The binder, an 81-residue minibinder, covers a surface of exposed strand edges flanked by helices. Its target is an HpcH/HpaI aldolase/citrate lyase domain-containing protein from Zoopagomycota.

Target: MADKRVDALLFAAEDYCADTGITRTQSRRELYYARSVVCTTAHALKLQAIDMVTMDFRNMDVLREESIEGAEMGFTGKQAIHPAQISVVQELFSPSDEITLRAWRIVQGYKKHYKLGKGAFDLDGKAIDMPVVKWAYRVLCRAELAGIDADAKFGSLNQGQ

Starting binder: MKKPEKTRNIMVAMPSLPFKDGIIEFFGNAPDGKELAIRVKLKKHSKSKVKVGDYDVEVEAEAKKDDKGNPYATFTIKLYK

Backbone model:
Amino acid sequence: MADKRVDALLFAAEDYCADTGITRTQSRRELYYARSVVCTTAHALKLQAIDMVTMDFRNMDVLREESIEGAEMGFTGKQAIHPAQISVVQELFSPSDEITLRAWRIVQGYKKHYKLGKGAFDLDGKAIDMPVVKWAYRVLCRAELAGIDADAKFGSLNQGQ
Amino acid sequence: MKKPEKTRNIMVAMPSLPFKDGIIEFFGNAPDGKELAIRVKLKKHSKSKVKVGDYDVEVEAEAKKDDKGNPYATFTIKLYK
Repeated sequence: MADKRVDALLFAAEDYCADTGITRTQSRRELYYARSVVCTTAHALKLQAIDMVTMDFRNMDVLREESIEGAEMGFTGKQAIHPAQISVVQELFSPSDEITLRAWRIVQGYKKHYKLGKGAFDLDGKAIDMPVVKWAYRVLCRAELAGIDADAKFGSLNQGQ
Repeated sequence: MKKPEKTRNIMVAMPSLPFKDGIIEFFGNAPDGKELAIRVKLKKHSKSKVKVGDYDVEVEAEAKKDDKGNPYATFTIKLYK
């Protein structure tokens, strides 16, 4: 069991490159393996993963591109070099309303069908099984930590049947 | 008065940044190439000193918000040999 109280792992790209002799490029291909190891390790230990800094701090397009990629890889936050980058990182590493709603609906459906002893159920024509339910719970956990109250935001959808 | 061999200034932003006691582990390399893992308690403001390998490490951490209320943290990490 990993030592308790660790909440996040951070990828130190500059230290990694200095140790390995790797030269950073705009494609970021040289860093995908290391970044993926950080993400995989963090998720296996139920930790958050913090991505590398965007070197070109004056180019918000680069910051957005790197942040979208990092979020898709499984990072949950990012290093910043300037306060102006904070709001962009906050936006792009938060679970979106679309993803949060999908996760919320999956969990609601699971709770209904769990009481019936079913291992799988249908949602919008798609079979939902335990791996998808686990994914949804992880999304909702992250949303809660980010200050999103999914029940408050989406709970009226159940009221309408 | 000793000067640090390396100083790192890091900002970290994440939507779920804990404002209560939490620990962030910095995983990286010392100037000599050896691996360092530094665990830092995230509080409103904290200073800590630890010995990691041959280094005495000072870490100052501060939880902050930007002008829109978005949370972030700053860390100053100094390594002395």

The binder's first strand pairs with the target at Lys78 and Ala80, and its second at Asp7 and Ala8. All structures here are computed, so every binding effect is a prediction rather than a measurement.

Could I23L with R39N give the binder a tighter hold?

Prediction: No, the modelled hold stays similar, and neither is kept. Leu23, in the second strand, retains isoleucine's backbone bonds to target Asp7. Both new side chains fall away from target Val6, apparently at little cost.

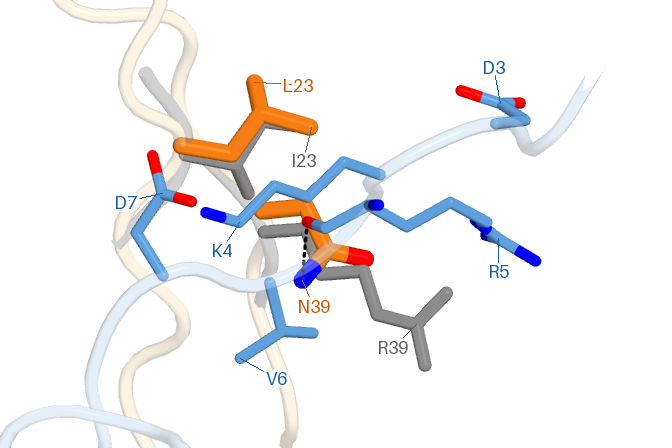
I23L and R39N near target Arg5, Val6 and Asp7, with old side chains gray, new ones orange and target residues blue. These views use one predicted model apiece and draw its polar contacts as dashes; only those that persist from model to model count as bonds in the text.

Would dropping I23T with V50T from the panel mean missing a better binder?

Prediction: Yes, this mutant is expected to bind better and becomes the running best. Thr23 preserves isoleucine's contacts and adds a hydrogen bond to the target's Arg5 backbone. Binder position 50 has no lasting target contact either way, though its contribution cannot be separated.

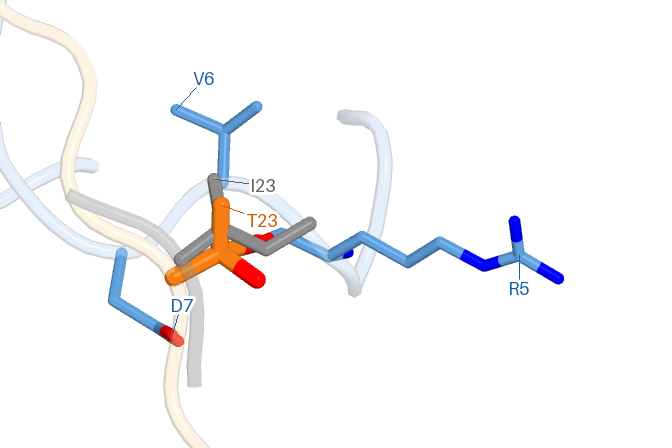
I23T beside target Arg5, Val6 and Asp7.

How does V12E with P15R fare against the running best?

Prediction: It fares far worse and is discarded. Val12, in the first strand, normally rests against target Ile50, and loop residue Pro15 against Gln90 and Phe93. The mutant cannot be placed reliably, perhaps because charges suit these largely nonpolar contacts poorly.

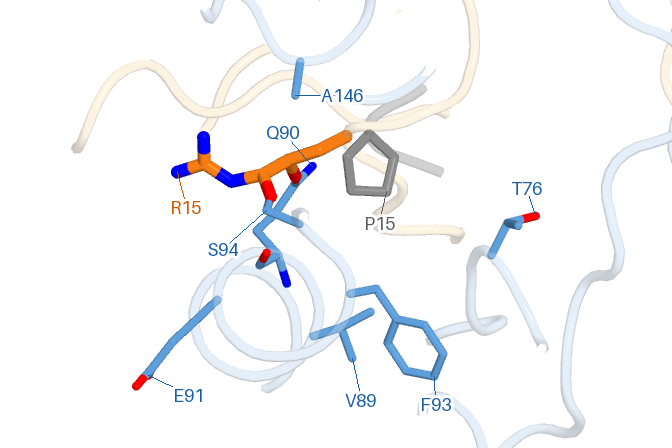
P15R near target Gln90 and Phe93.

Is it correct that S16T with L17K outperforms the running best?

Prediction: Incorrect; it underperforms and is set aside. In the binder's loop, Ser16 hydrogen-bonds to the target's Arg142 backbone, while Leu17 grazes Asp7 and Gln48. With no dependable model of the mutant complex, either the branching or the charge could be responsible.

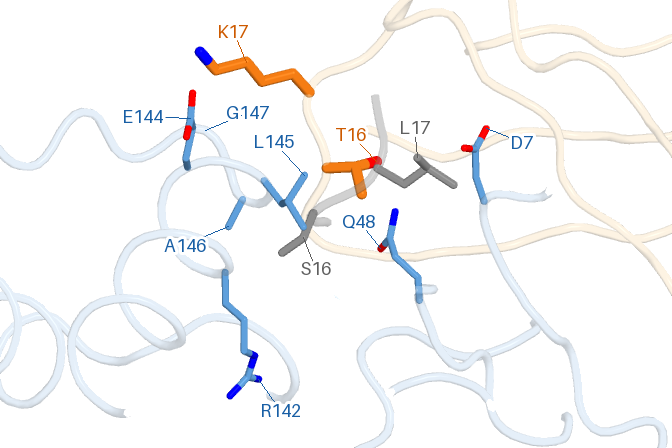
S16T and L17K near target Asp7, Gln48 and Arg142.

Does M11S strengthen or weaken the modelled complex?

Prediction: It weakens it, so methionine stays. Binder Met11 pairs its backbone with target Ala80 and lays its side chain against Ala80 and Ile86. Serine leaves the docking uncertain, probably being too short and polar to cover that patch.

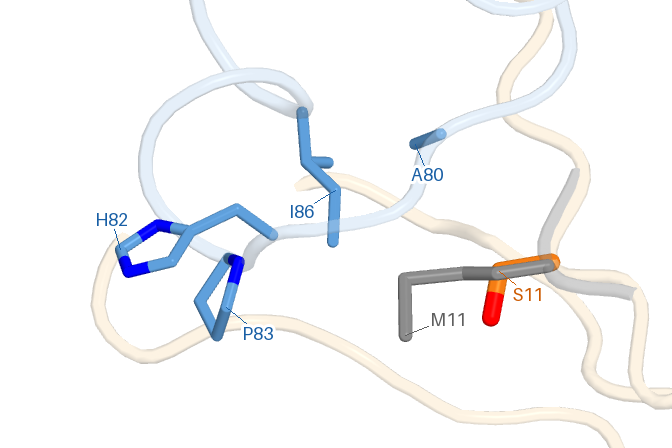
M11S near target Ala80 and Ile86.

Could A13I with M14A tighten the hold?

Prediction: Yes, a tighter hold is computed, and this becomes the running best. Binder Ile13 keeps alanine's backbone pairing with target Lys78 and its contacts with Ile86 and Val89, and also reaches Gln90. Ala14 gives up most of methionine's packing around target Gln48, Ile50 and Thr76. Fuller nonpolar contact at 13 may outweigh that loss, but neither mutation is tested alone.

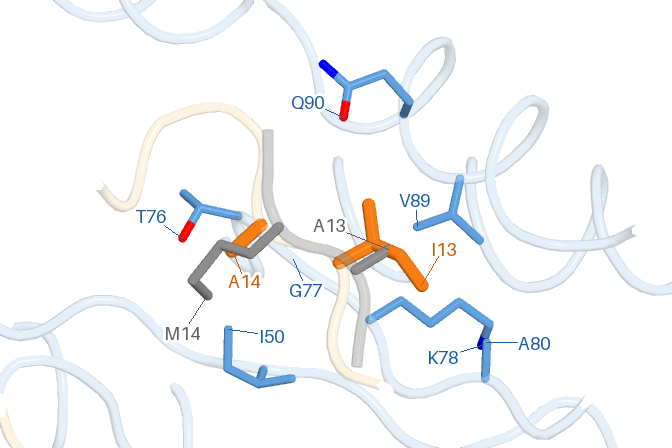
A13I and M14A among target Ile50, Thr76, Lys78, Val89 and Gln90.

Would passing over I10Y cost us a better binder?

Prediction: No, predicted binding is about the same, and isoleucine stays. In the first strand, tyrosine keeps the contact with target Gln79 and extends to Leu10, while binder Asn29 gains a hydrogen bond to target Asp19. The ring seems to fit without adding much.

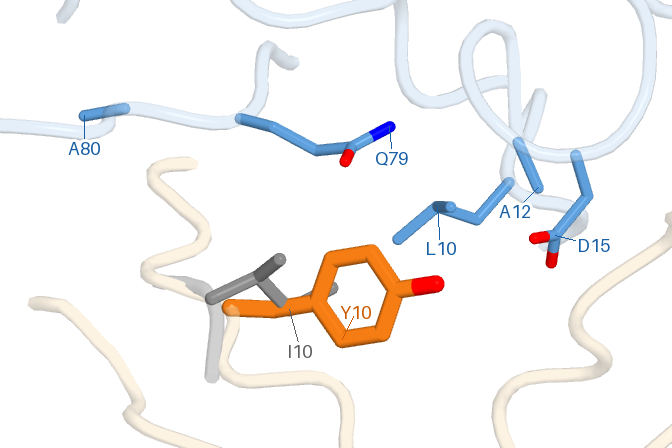
I10Y near target Leu10 and Gln79.

How does P15K compare with the running best?

Prediction: It fares far worse and is rejected. Binder Pro15 nestles among target Gln90, Phe93, Ser94 and Ala146, whereas the lysine mutant finds no convincing placement. As with the earlier arginine, a long, charged chain probably cannot replace a compact ring that stiffens the loop.

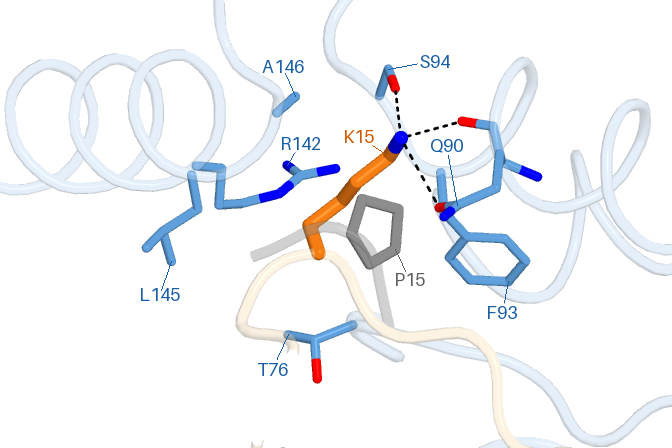
P15K near target Gln90, Phe93, Ser94 and Ala146.

Is it correct that R8F outperforms the running best?

Prediction: Correct, by a large computed margin, and it becomes the running best. The first strand loses Arg8's salt bridge to target Asp15, which phenylalanine only brushes, so local contacts do not explain the gain. Elsewhere, binder Ile24, Phe26 and Phe27 gain packing against target Ile50, Ala12 and Phe11, respectively, suggesting that the second strand seats better.

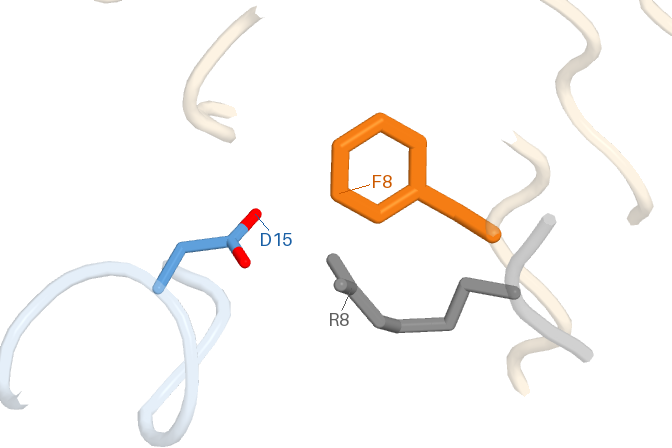
R8F beside target Asp15.

Does N29Y with F75Y strengthen or weaken the modelled complex?

Prediction: It weakens it greatly, and both are dropped. On the second strand, Tyr29 trades asparagine's hydrogen bond with target Asp15 for packing against Tyr16 and Asp19. On the sixth, Tyr75 loses phenylalanine's contact with target Leu10, perhaps because a hydroxyl suits that greasy spot poorly. Backbone bonds to target Asp7 and Ala146 also disappear.

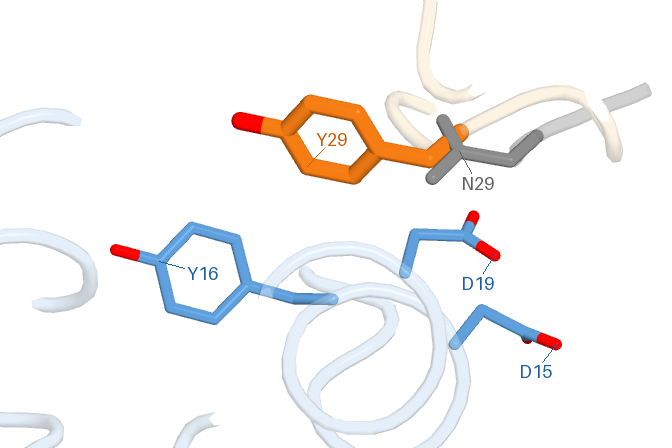
N29Y near target Asp15, Tyr16 and Asp19.

Could E25R give a tighter hold?

Prediction: No, the modelled hold is similar, and glutamate stays. Binder position 25 keeps its backbone pairing with target Ala8 and Leu10 while its side chain shifts from Leu9 to Leu47. Tolerance of a charge reversal suggests that the backbone matters most here.

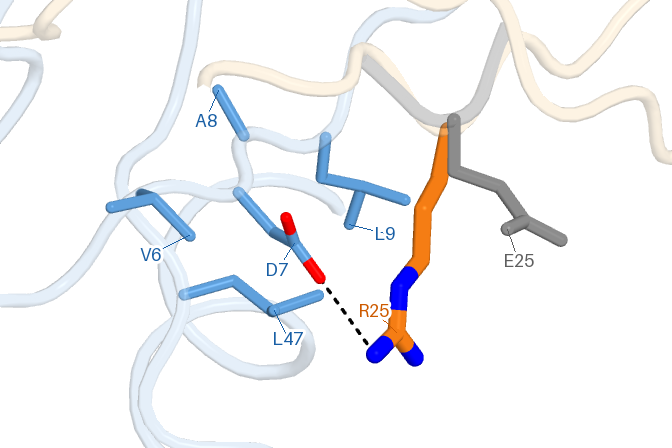
E25R near target Ala8, Leu9 and Leu47.

Would leaving out I13V with F27K mean missing a better binder?

Prediction: No, predicted binding declines, so out it goes. Binder Val13 retains isoleucine's contacts, but Lys27 loses phenylalanine's packing against target Leu9 and Phe11 and its backbone pairing with Leu10 and Ala12. That makes the missing ring the likelier cause.

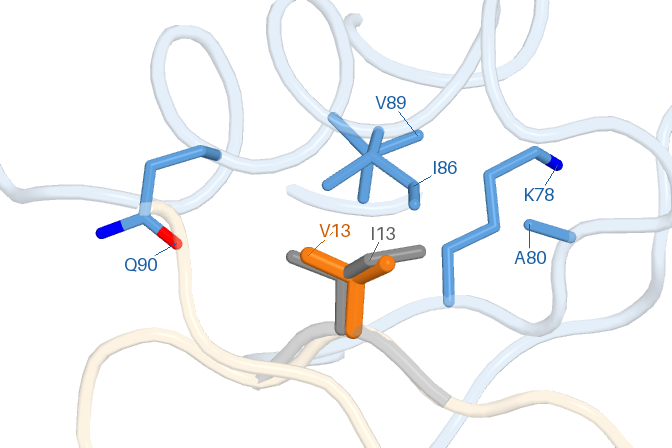
I13V near target Lys78, Ile86, Val89 and Gln90.

How does E35D with Y72F fare?

Prediction: About equally, and neither is adopted. Shortening binder Glu35 removes only a glancing contact with target Phe11. Phe72, in the sixth strand, meets target Ile86 as tyrosine does, so the hydroxyl appears dispensable.

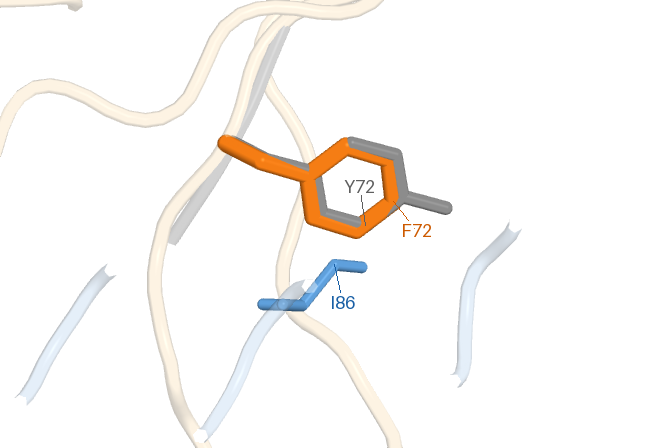
Y72F beside target Ile86.

Is it correct that M11D with I13M outperforms the running best?

Prediction: Incorrect; it falls far short and is discarded. Binder Met11 and Ile13 both cover target Ile86, and their replacements yield no trustworthy complex. Aspartate on this nonpolar patch is a plausible cause, echoing serine, though the unbranched Met13 may contribute.

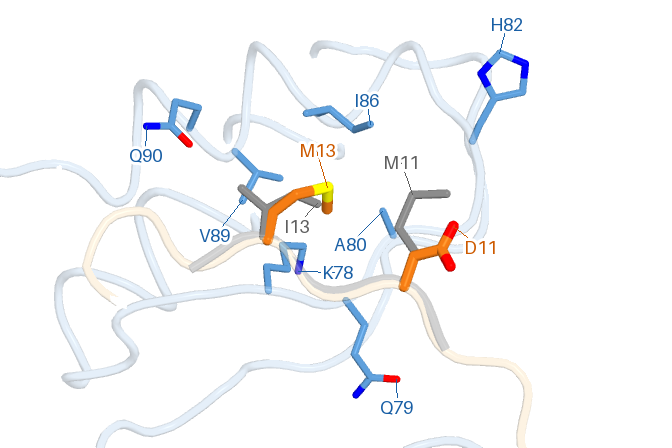
M11D and I13M near target Lys78, Ala80, Ile86 and Val89.

Does S16Y with N29Q strengthen or weaken the modelled complex?

Prediction: It does neither, and the running best stands. Binder Tyr16 spreads over target Thr76, Pro95 and Leu145, exchanging serine's hydrogen bond to the Arg142 backbone for one to Phe93's. Binder Gln29 keeps the bond to target Asp15 and adds one to Asp19. Small losses elsewhere may offset these additions.

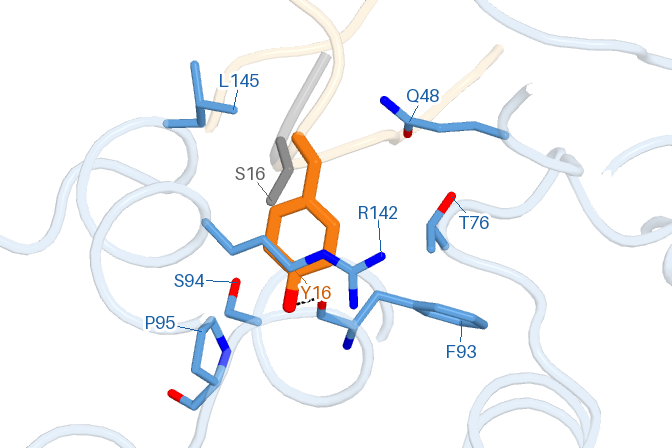
S16Y among target Thr76, Phe93, Pro95, Arg142 and Leu145.

The best design overall carries R8F, A13I, M14A, I23T and V50T, and is predicted to bind far better than the start, with a confidently modelled interface.

Final binder: MKKPEKTFNIMVIAPSLPFKDGTIEFFGNAPDGKELAIRVKLKKHSKSKTKVGDYDVEVEAEAKKDDKGNPYATFTIKLYK

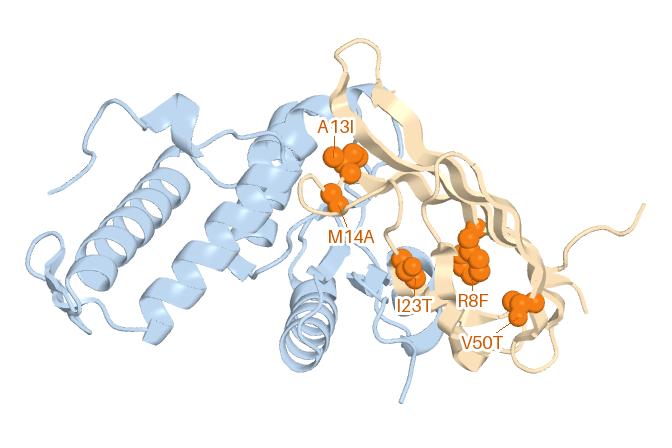
The final complex, with the target pale blue, the binder pale orange and side chains that differ from the start as orange spheres.

What does this target want? The predictions favor backbone pairing along both strand edges: binder positions 11 and 13 with target Ala80 and Lys78, and positions 23, 25 and 27 with the stretch from Asp7 to Ala12. They favor nonpolar side chains over it, with Met11 and Ile13 covering target Ile86 and Phe27 against Leu9 and Phe11. Pro15 suits the site beside target Phe93, and phenylalanine is preferred to arginine at binder position 8 despite the lost salt bridge.

Evidence from paired mutations more tentatively supports binder Val12, Ala14, Thr23 and Phe75, and a hydrogen-bonding amide residue at 29. Positions 10, 25 and 72 tolerate the replacements tried. The models argue against small polar residues at 11, long positive ones at 15 and probably lysine at 27, and they show that extra contacts alone need not improve predicted binding.